# Designing a minibinder against 4-carboxymuconolactone decarboxylase

Target, bacterial 4-carboxymuconolactone decarboxylase: MMPDMMPGRRRLPPCCSKAKPHTSTASDLMSDYERGLAQFRDMVGAERIDALVERFRAVCPDFEKEVVSVVGGRIWTRGGIDLKTRSLCSICVLAALGRTNALALNFDMALNNGANLEEIFEALFQVAVYAGFPAMWDALVMLEEVLAERDAPR

Starting binder: GIEALENGEKATMDDIAELAERADRLIAEIEAEPTDAALARAREMRRRLARIFKASQTNGQSELARFLIFMVDLYLTVKTYEASQRKKAAAS

Predicted structure:
């Protein structure tokens, strides 16, 4: 048999996929926002995240939607590294850039995601190597506040 | 006394040594047995240290003294947090 070289075949597009729809699980059917909210609630606690969302929604609902959908729903839900590792990376970037408002929340998230204090101190030493010991000092000041808040009686 | 430091007086090295000794005694208590009362005393001392450190940033305190005050605060805070977490884990 000598088929005409490619009988019944179509060339496949280079990167085009006719990927099948996701299998129907609850997480597969959720919007990015719904996944983001659930992810943030798991990492931060429902009471605190709902209060934060309410405040952002009152000021700028589009900002709140984008942060929850993109940061929470698309990035923090990625499985390429575990949540602890992702948190330690986030701490390092925020500490090096001096983003103290975001750093406080991210210390809290790192502890909830299973990082211990030894691991957090080690990550901050890496920050000191490349961003200087003053960046580590500022991060330690914020860490003390976070630990004190977590330890406060309700 | 400690009240004077909280109100903005500069800490001497003797003052800082006393703060460290108080923190060490509280840590010894919560490491031996982290009762609610012992944890509450440690948390109160941590709040006082935080006020002293905050005052030290604007009262003309030397960099070395500010560093030492903060290290006492951080040390007590870490130990209190760890003791509290061990207590919660033991209760579950």
């Amino acid at each position: 048999m000598m088929p005409d070289m490619m009988p019944g075949r179509r060339r496949l597009p280079p990167c085009c996929s006719k990927a099948k729809p996701h299998t129907s699980t609850a997480s597969d059917l959720m919007s990015d926002y719904e996944r983001g909210l659930a992810q943030f609630r798991d990492m931060v606690g429902a009471e605190r995240i709902d209060a934060l969302v309410e405040r952002f929604r009152a000021v700028c609902p589009d900002f709140e939607k984008e942060v929850v959908s993109v940061v929470g729903g698309r990035i923090w839900t990625r499985g390429g590294i575990d949540l602890k590792t992702r948190s330690l990376c986030s701490i390092c970037v925020l500490a090096a850039l001096g983003r103290t408002n975001a750093l406080a929340l991210n210390f809290d998230m790192a502890l909830n995601n299973g990082a211990n204090l030894e691991e957090i101190f080690e990550a901050l030493f890496q920050v000191a190597v490349y961003a200087g010991f003053p960046a580590m000092w500022d991060a330690l000041v914020m860490l003390e506040e976070v630990l004190a808040e977590r330890d406060a009686p309700r | 006394g400690i009240e004077a430091l909280e109100n903005g007086e500069k800490a001497t090295m003797d003052d800082i040594a006393e703060l460290a000794e108080r923190a060490d005694r509280l840590i010894a208590e919560i490491e031996a047995e982290p009762t609610d009362a012992a944890l509450a005393r440690a948390r109160e001392m941590r709040r006082r240290l935080a006020r002293i450190f905050k005052a030290s940033q604007t009262n003309g305190q030397s960099e070395l003294a500010r560093f030492l005050i903060f290290m006492v605060d951080l040390y007590l805070t870490v130990k209190t947090y760890e003791a509290s977490q061990r207590k919660k884990a033991a209760a579950s």

Every structure here, and every gain, loss or lack of change in binding, is computed rather than measured.

## 1. D73G + Y81L + E82L

On binder helix 4, D73 lies against the target's like-charged E144. Y81 contacts target L117 and L147 and hydrogen-bonds to R150, while E82 grazes L117.

For binding, these substitutions are predicted to be highly detrimental, so the starting design remains the incumbent. The mutant cannot be placed reliably on the target. Glycine may destabilize the helix, and leucine cannot make tyrosine's hydrogen bond.

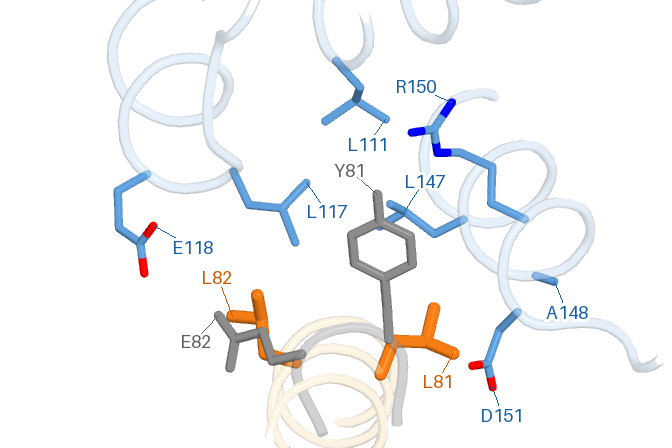
Y81L and E82L near target L117, L147 and R150, with old side chains gray, new ones orange and target residues blue. Dashes in these pictures mark polar contacts in a single prediction; some don't hold up in repeat predictions, and the text doesn't count them.

## 2. R43E + F67H + L74P

Binder R43, on helix 3, forms a salt bridge with target D151 and hydrogen-bonds to its backbone. On helix 4, F67 touches target W137, and L74 touches L140 and E144.

The mutant is a far weaker predicted binder than the incumbent and is dropped. Its position on the target is uncertain. Glutamate would repel D151, and a mid-helix proline probably distorts helix 4.

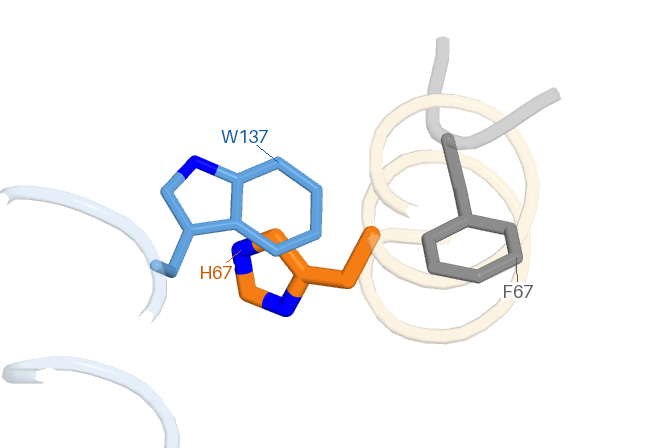
F67H beside target W137.

## 3. R43N + R46Y + L74N

Binder R43 pairs with target D151, R46 rests on A148 a helical turn later, and L74 meets L140 and E144.

The modelled hold on the target is much looser, and the incumbent stays. No dependable binding mode emerges. Asparagine plausibly suits neither site, lacking the charge for D151 and the hydrophobicity for L140.

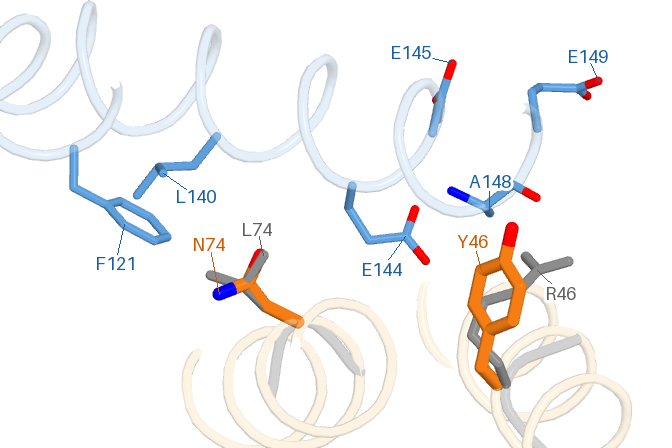
L74N and R46Y, overlaid on the incumbent's pose, near target L140, E144 and A148.

## 4. R43K + F67I + F70Y

Binder R43 holds target D151, and F67 touches W137. F70, on helix 4, spans target W137, L140, V141 and E144.

The mutant is expected to grip much less firmly than the incumbent and is discarded. Although the changes look conservative, it finds no convincing placement. Isoleucine loses an aromatic face, tyrosine brings a hydroxyl to a largely nonpolar patch, and lysine offers fewer hydrogen-bonding options than arginine. Any could contribute.

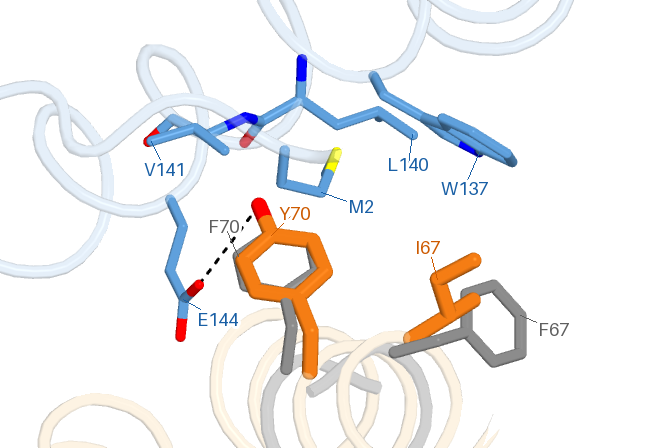
F70Y and F67I near target W137, L140, V141 and E144.

## 5. F67Y + F70Y + V78A

Binder F67 and F70 both lean on target W137. Further along helix 4, V78 contacts target F121.

These substitutions greatly weaken predicted binding and are not kept. The new contacts cannot be assigned. The added hydroxyls may be costly to bury, and alanine may leave a gap beside F121.

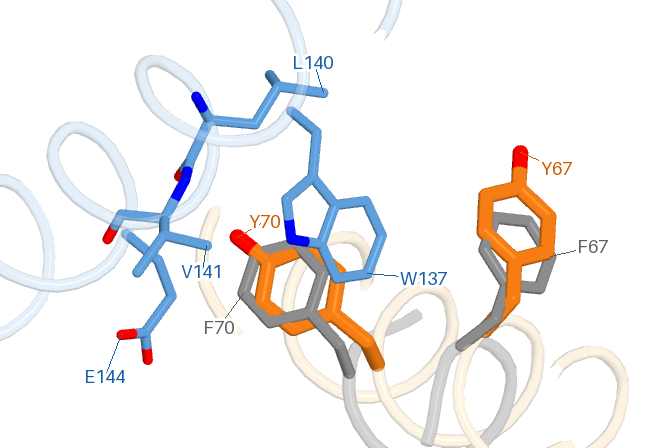
F70Y and F67Y beside target W137, L140 and V141.

## 6. L74M + T77R + Y81H

These binder positions share a face of helix 4. L74 touches target L140 and E144, T77 hydrogen-bonds to E144 and touches L147, and Y81 reaches L117, L147 and R150.

The computed effect on binding is severely detrimental, leaving the incumbent in place. The complex is poorly defined. Arginine could in principle pair with E144 but may be too bulky for threonine's space, and histidine offers less nonpolar surface than tyrosine.

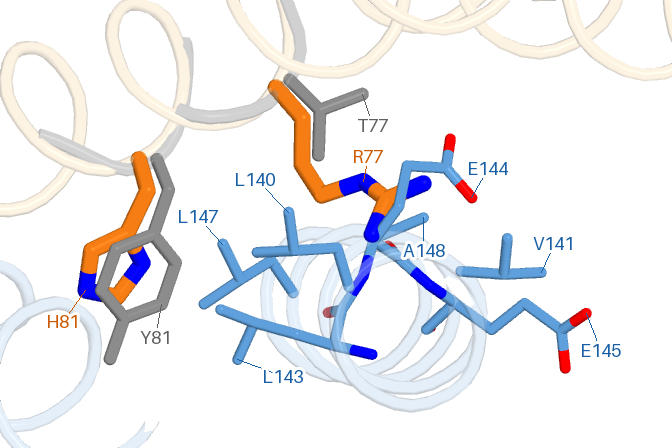
Y81H and T77R, superposed on the incumbent's pose, near target E144 and L147.

## 7. F53L + F70E + L74H

Binder F53, on helix 3, contacts target W137. F70 and L74 cover the neighboring surface around target L140 and E144.

The mutant is predicted to be a much weaker binder than the incumbent and is set aside. It has no trustworthy docked structure. F70E is a likely liability, putting a negative charge between hydrophobic residues and the acidic E144.

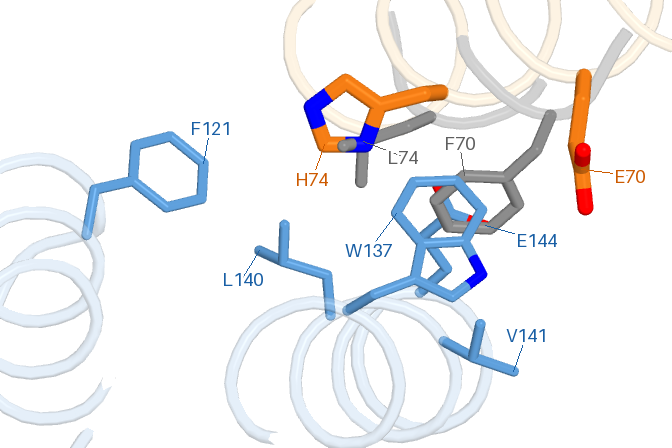
F70E and L74H near target W137, L140 and E144.

## 8. R43Q + F53N + Y81L

Binder R43 and Y81 bond to target D151 and R150, respectively, while F53 meets W137 at the other end of the interface.

The predicted hold loosens sharply, so nothing is carried forward. How the mutant would sit is unclear. Losing a salt bridge, an aromatic contact and tyrosine's hydroxyl may undermine both ends at once.

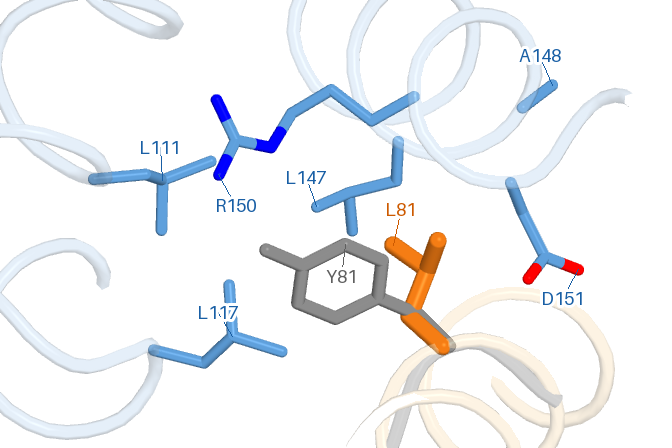
Y81L, laid over the incumbent's pose, near target L117, L147 and R150.

## 9. R43M + T80A + E82V

Binder R43 is salt-bridged to target D151. On helix 4, T80 only brushes D151, and E82 only brushes target L117.

The mutant's modelled grip is far less firm than the incumbent's, and it is dropped. No clear pose is found. Because the other positions contact so little, the lost charge at 43 is the natural suspect, though it is not tested alone.

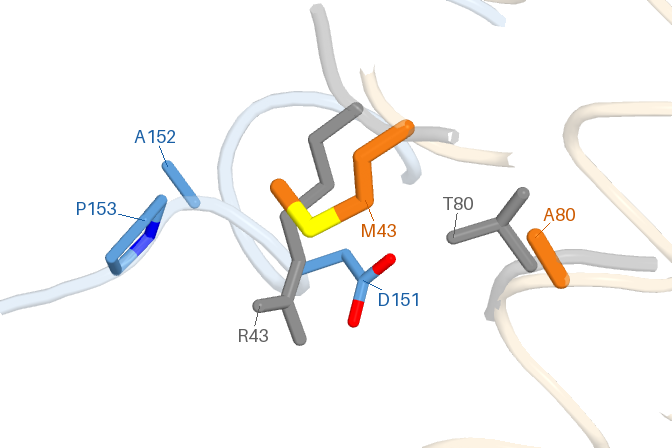
R43M and T80A near target D151 and P153.

## 10. F53L + L74I + T77R

Binder F53 touches target W137, L74 lies against L140 and E144, and T77 hydrogen-bonds to E144.

The substitutions markedly weaken computed binding, and the incumbent stands. The interface is unresolved. As in mutant 6, arginine may crowd position 77, while the hydrophobic swaps may fit less snugly.

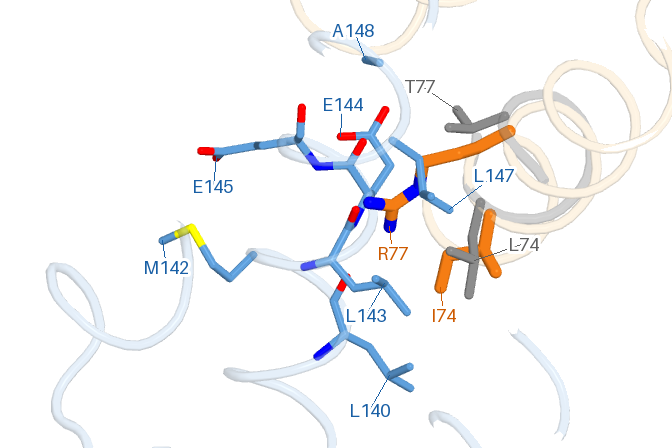
T77R and L74I, overlaid on the incumbent's pose, near target L140, E144 and L147.

## 11. R43K + F70M + T80H

Binder R43 engages target D151, which T80 grazes. F70 covers the patch from target W137 to E144.

This combination is expected to be very detrimental to binding and is not retained. Its contacts are uncertain. Methionine is hydrophobic but may not replace a flat ring, and lysine's charge may not be enough at D151.

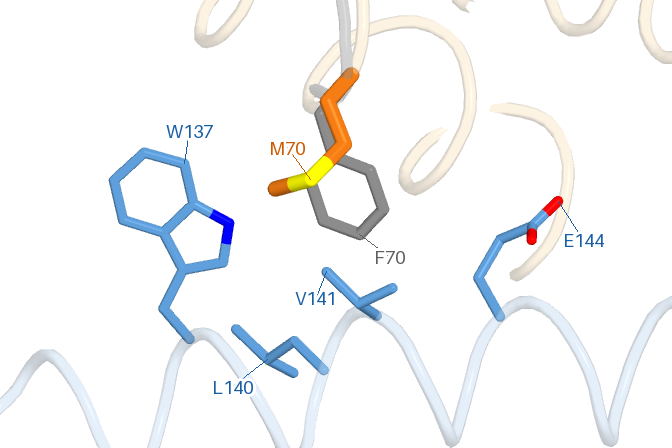
F70M among target W137, L140, V141 and E144.

## 12. R46Q + T80S + S84D

Binder R46 contacts target A148. Late in helix 4, T80 skims target D151 and S84 hydrogen-bonds to it.

The mutant is a far weaker binder in the prediction, so the incumbent remains. No reliable arrangement appears. Aspartate at 84 would face another aspartate, and R46Q removes a positive charge near an acidic surface. Both probably work against the complex.

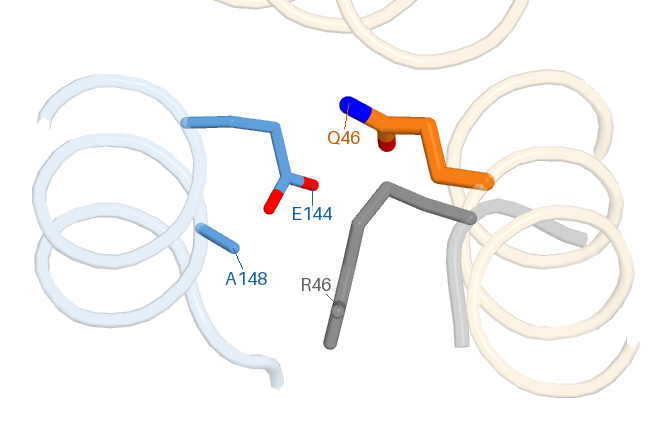
R46Q near target E144 and A148.

## 13. D15E + M45H + A65H

Binder D15, M45 and A65 lie on helices 2, 3 and 4, respectively. None makes lasting contact with the target.

The predicted hold is tighter, and this mutant becomes the incumbent. The new side chains also make no consistent contact, so the interface does not explain the gain. An effect on the binder's own fold is possible.

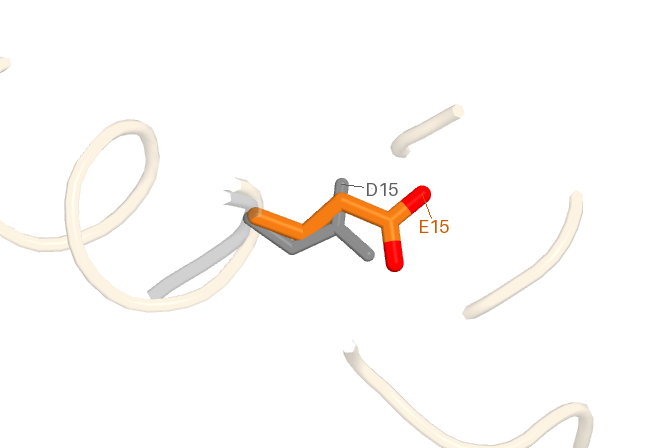
D15E, with no target residue near enough to draw.

## 14. D36P + A37E + D73L

Binder D36 and A37, early in helix 3, have no persistent target contacts. D73 presses against target E144, acid beside acid.

The mutant is predicted to grip far more firmly than the incumbent and replaces it, keeping mutant 13's substitutions. L73 still contacts E144, now without the like charge, and binder F53 gains contact with target V141. P36 and E37 stay off the interface.

Relief of repulsion is a likely contributor. D73G also removes the charge in mutant 1, but alongside Y81L and E82L, and without leucine's packing surface or helix preference. P36 and E37 may help start their helix, so the credit cannot be divided.

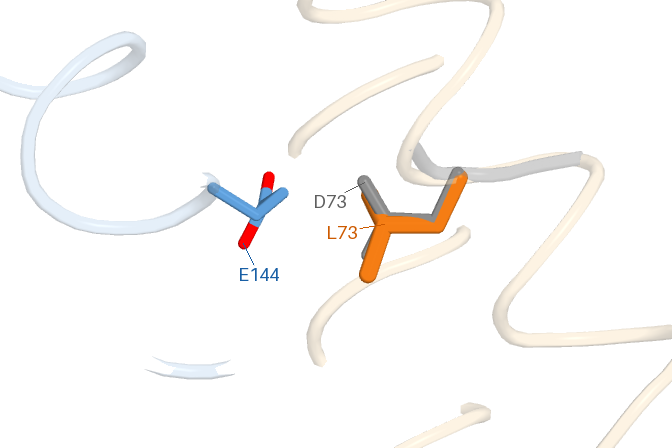
D73L beside target E144.

## 15. R66K + T80D + Y81L

On binder helix 4, R66 lightly touches target W137, and T80 lightly touches D151. Y81 lies against target L147 and R150 and hydrogen-bonds to the latter.

The substitutions drastically weaken predicted binding and are discarded. The mutant's placement is unreliable. D80 would add an acid near D151, and Y81L again gives up the bond to R150.

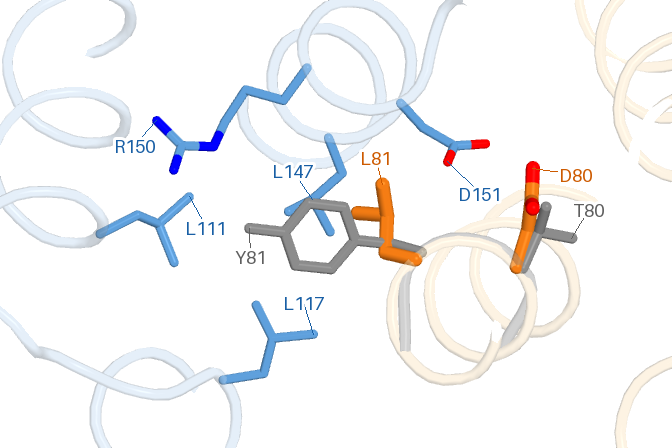
Y81L and T80D, superposed on the incumbent's pose, near target L147, R150 and D151.

## What this target wants

Mutant 14 is the best design overall, with a confidently modelled interface and far stronger predicted binding than the start. It carries D15E + D36P + A37E + M45H + A65H + D73L.

Final binder: GIEALENGEKATMDEIAELAERADRLIAEIEAEPTPEALARAREHRRRLARIFKASQTNGQSELHRFLIFMVLLYLTVKTYEASQRKKAAAS

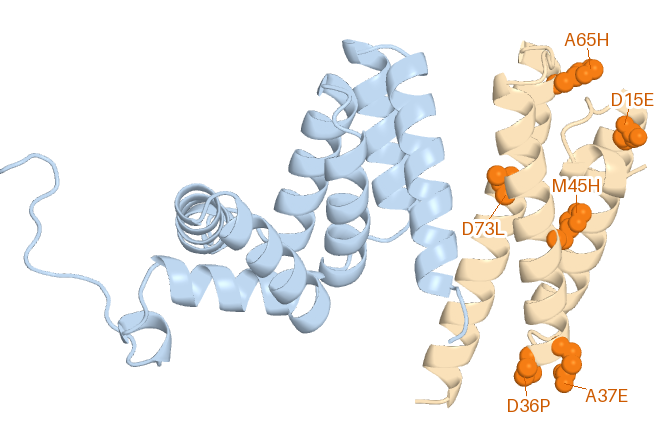
The final complex, with the target pale blue, the binder pale orange and side chains that differ from the start as orange spheres.

The predictions favor a hydrophobic face on binder helices 3 and 4. Phenylalanines at 53, 67 and 70 gather around target W137, with F70 extending to L140 and V141. Binder L74 covers L140, and V78 meets L117 and F121.

The target's acids call for positive or neutral partners. Binder R43 and R46 form salt bridges with D151 and E144, respectively. The small hydroxyl side chains of T77 and S84 hydrogen-bond to E144 and D151, and leucine suits position 73, beside E144. Binder Y81 combines a ring against target L147 with a hydrogen bond to R150.

The predictions disfavor acids facing E144 or D151, polar groups in the hydrophobic patch, bulk at 77, and glycine or proline within helix 4. Every mutant that replaces R43, F70, L74 or Y81 fares much worse, even when the swap looks conservative. Since substitutions are always tested together, these preferences are inferences rather than isolated effects.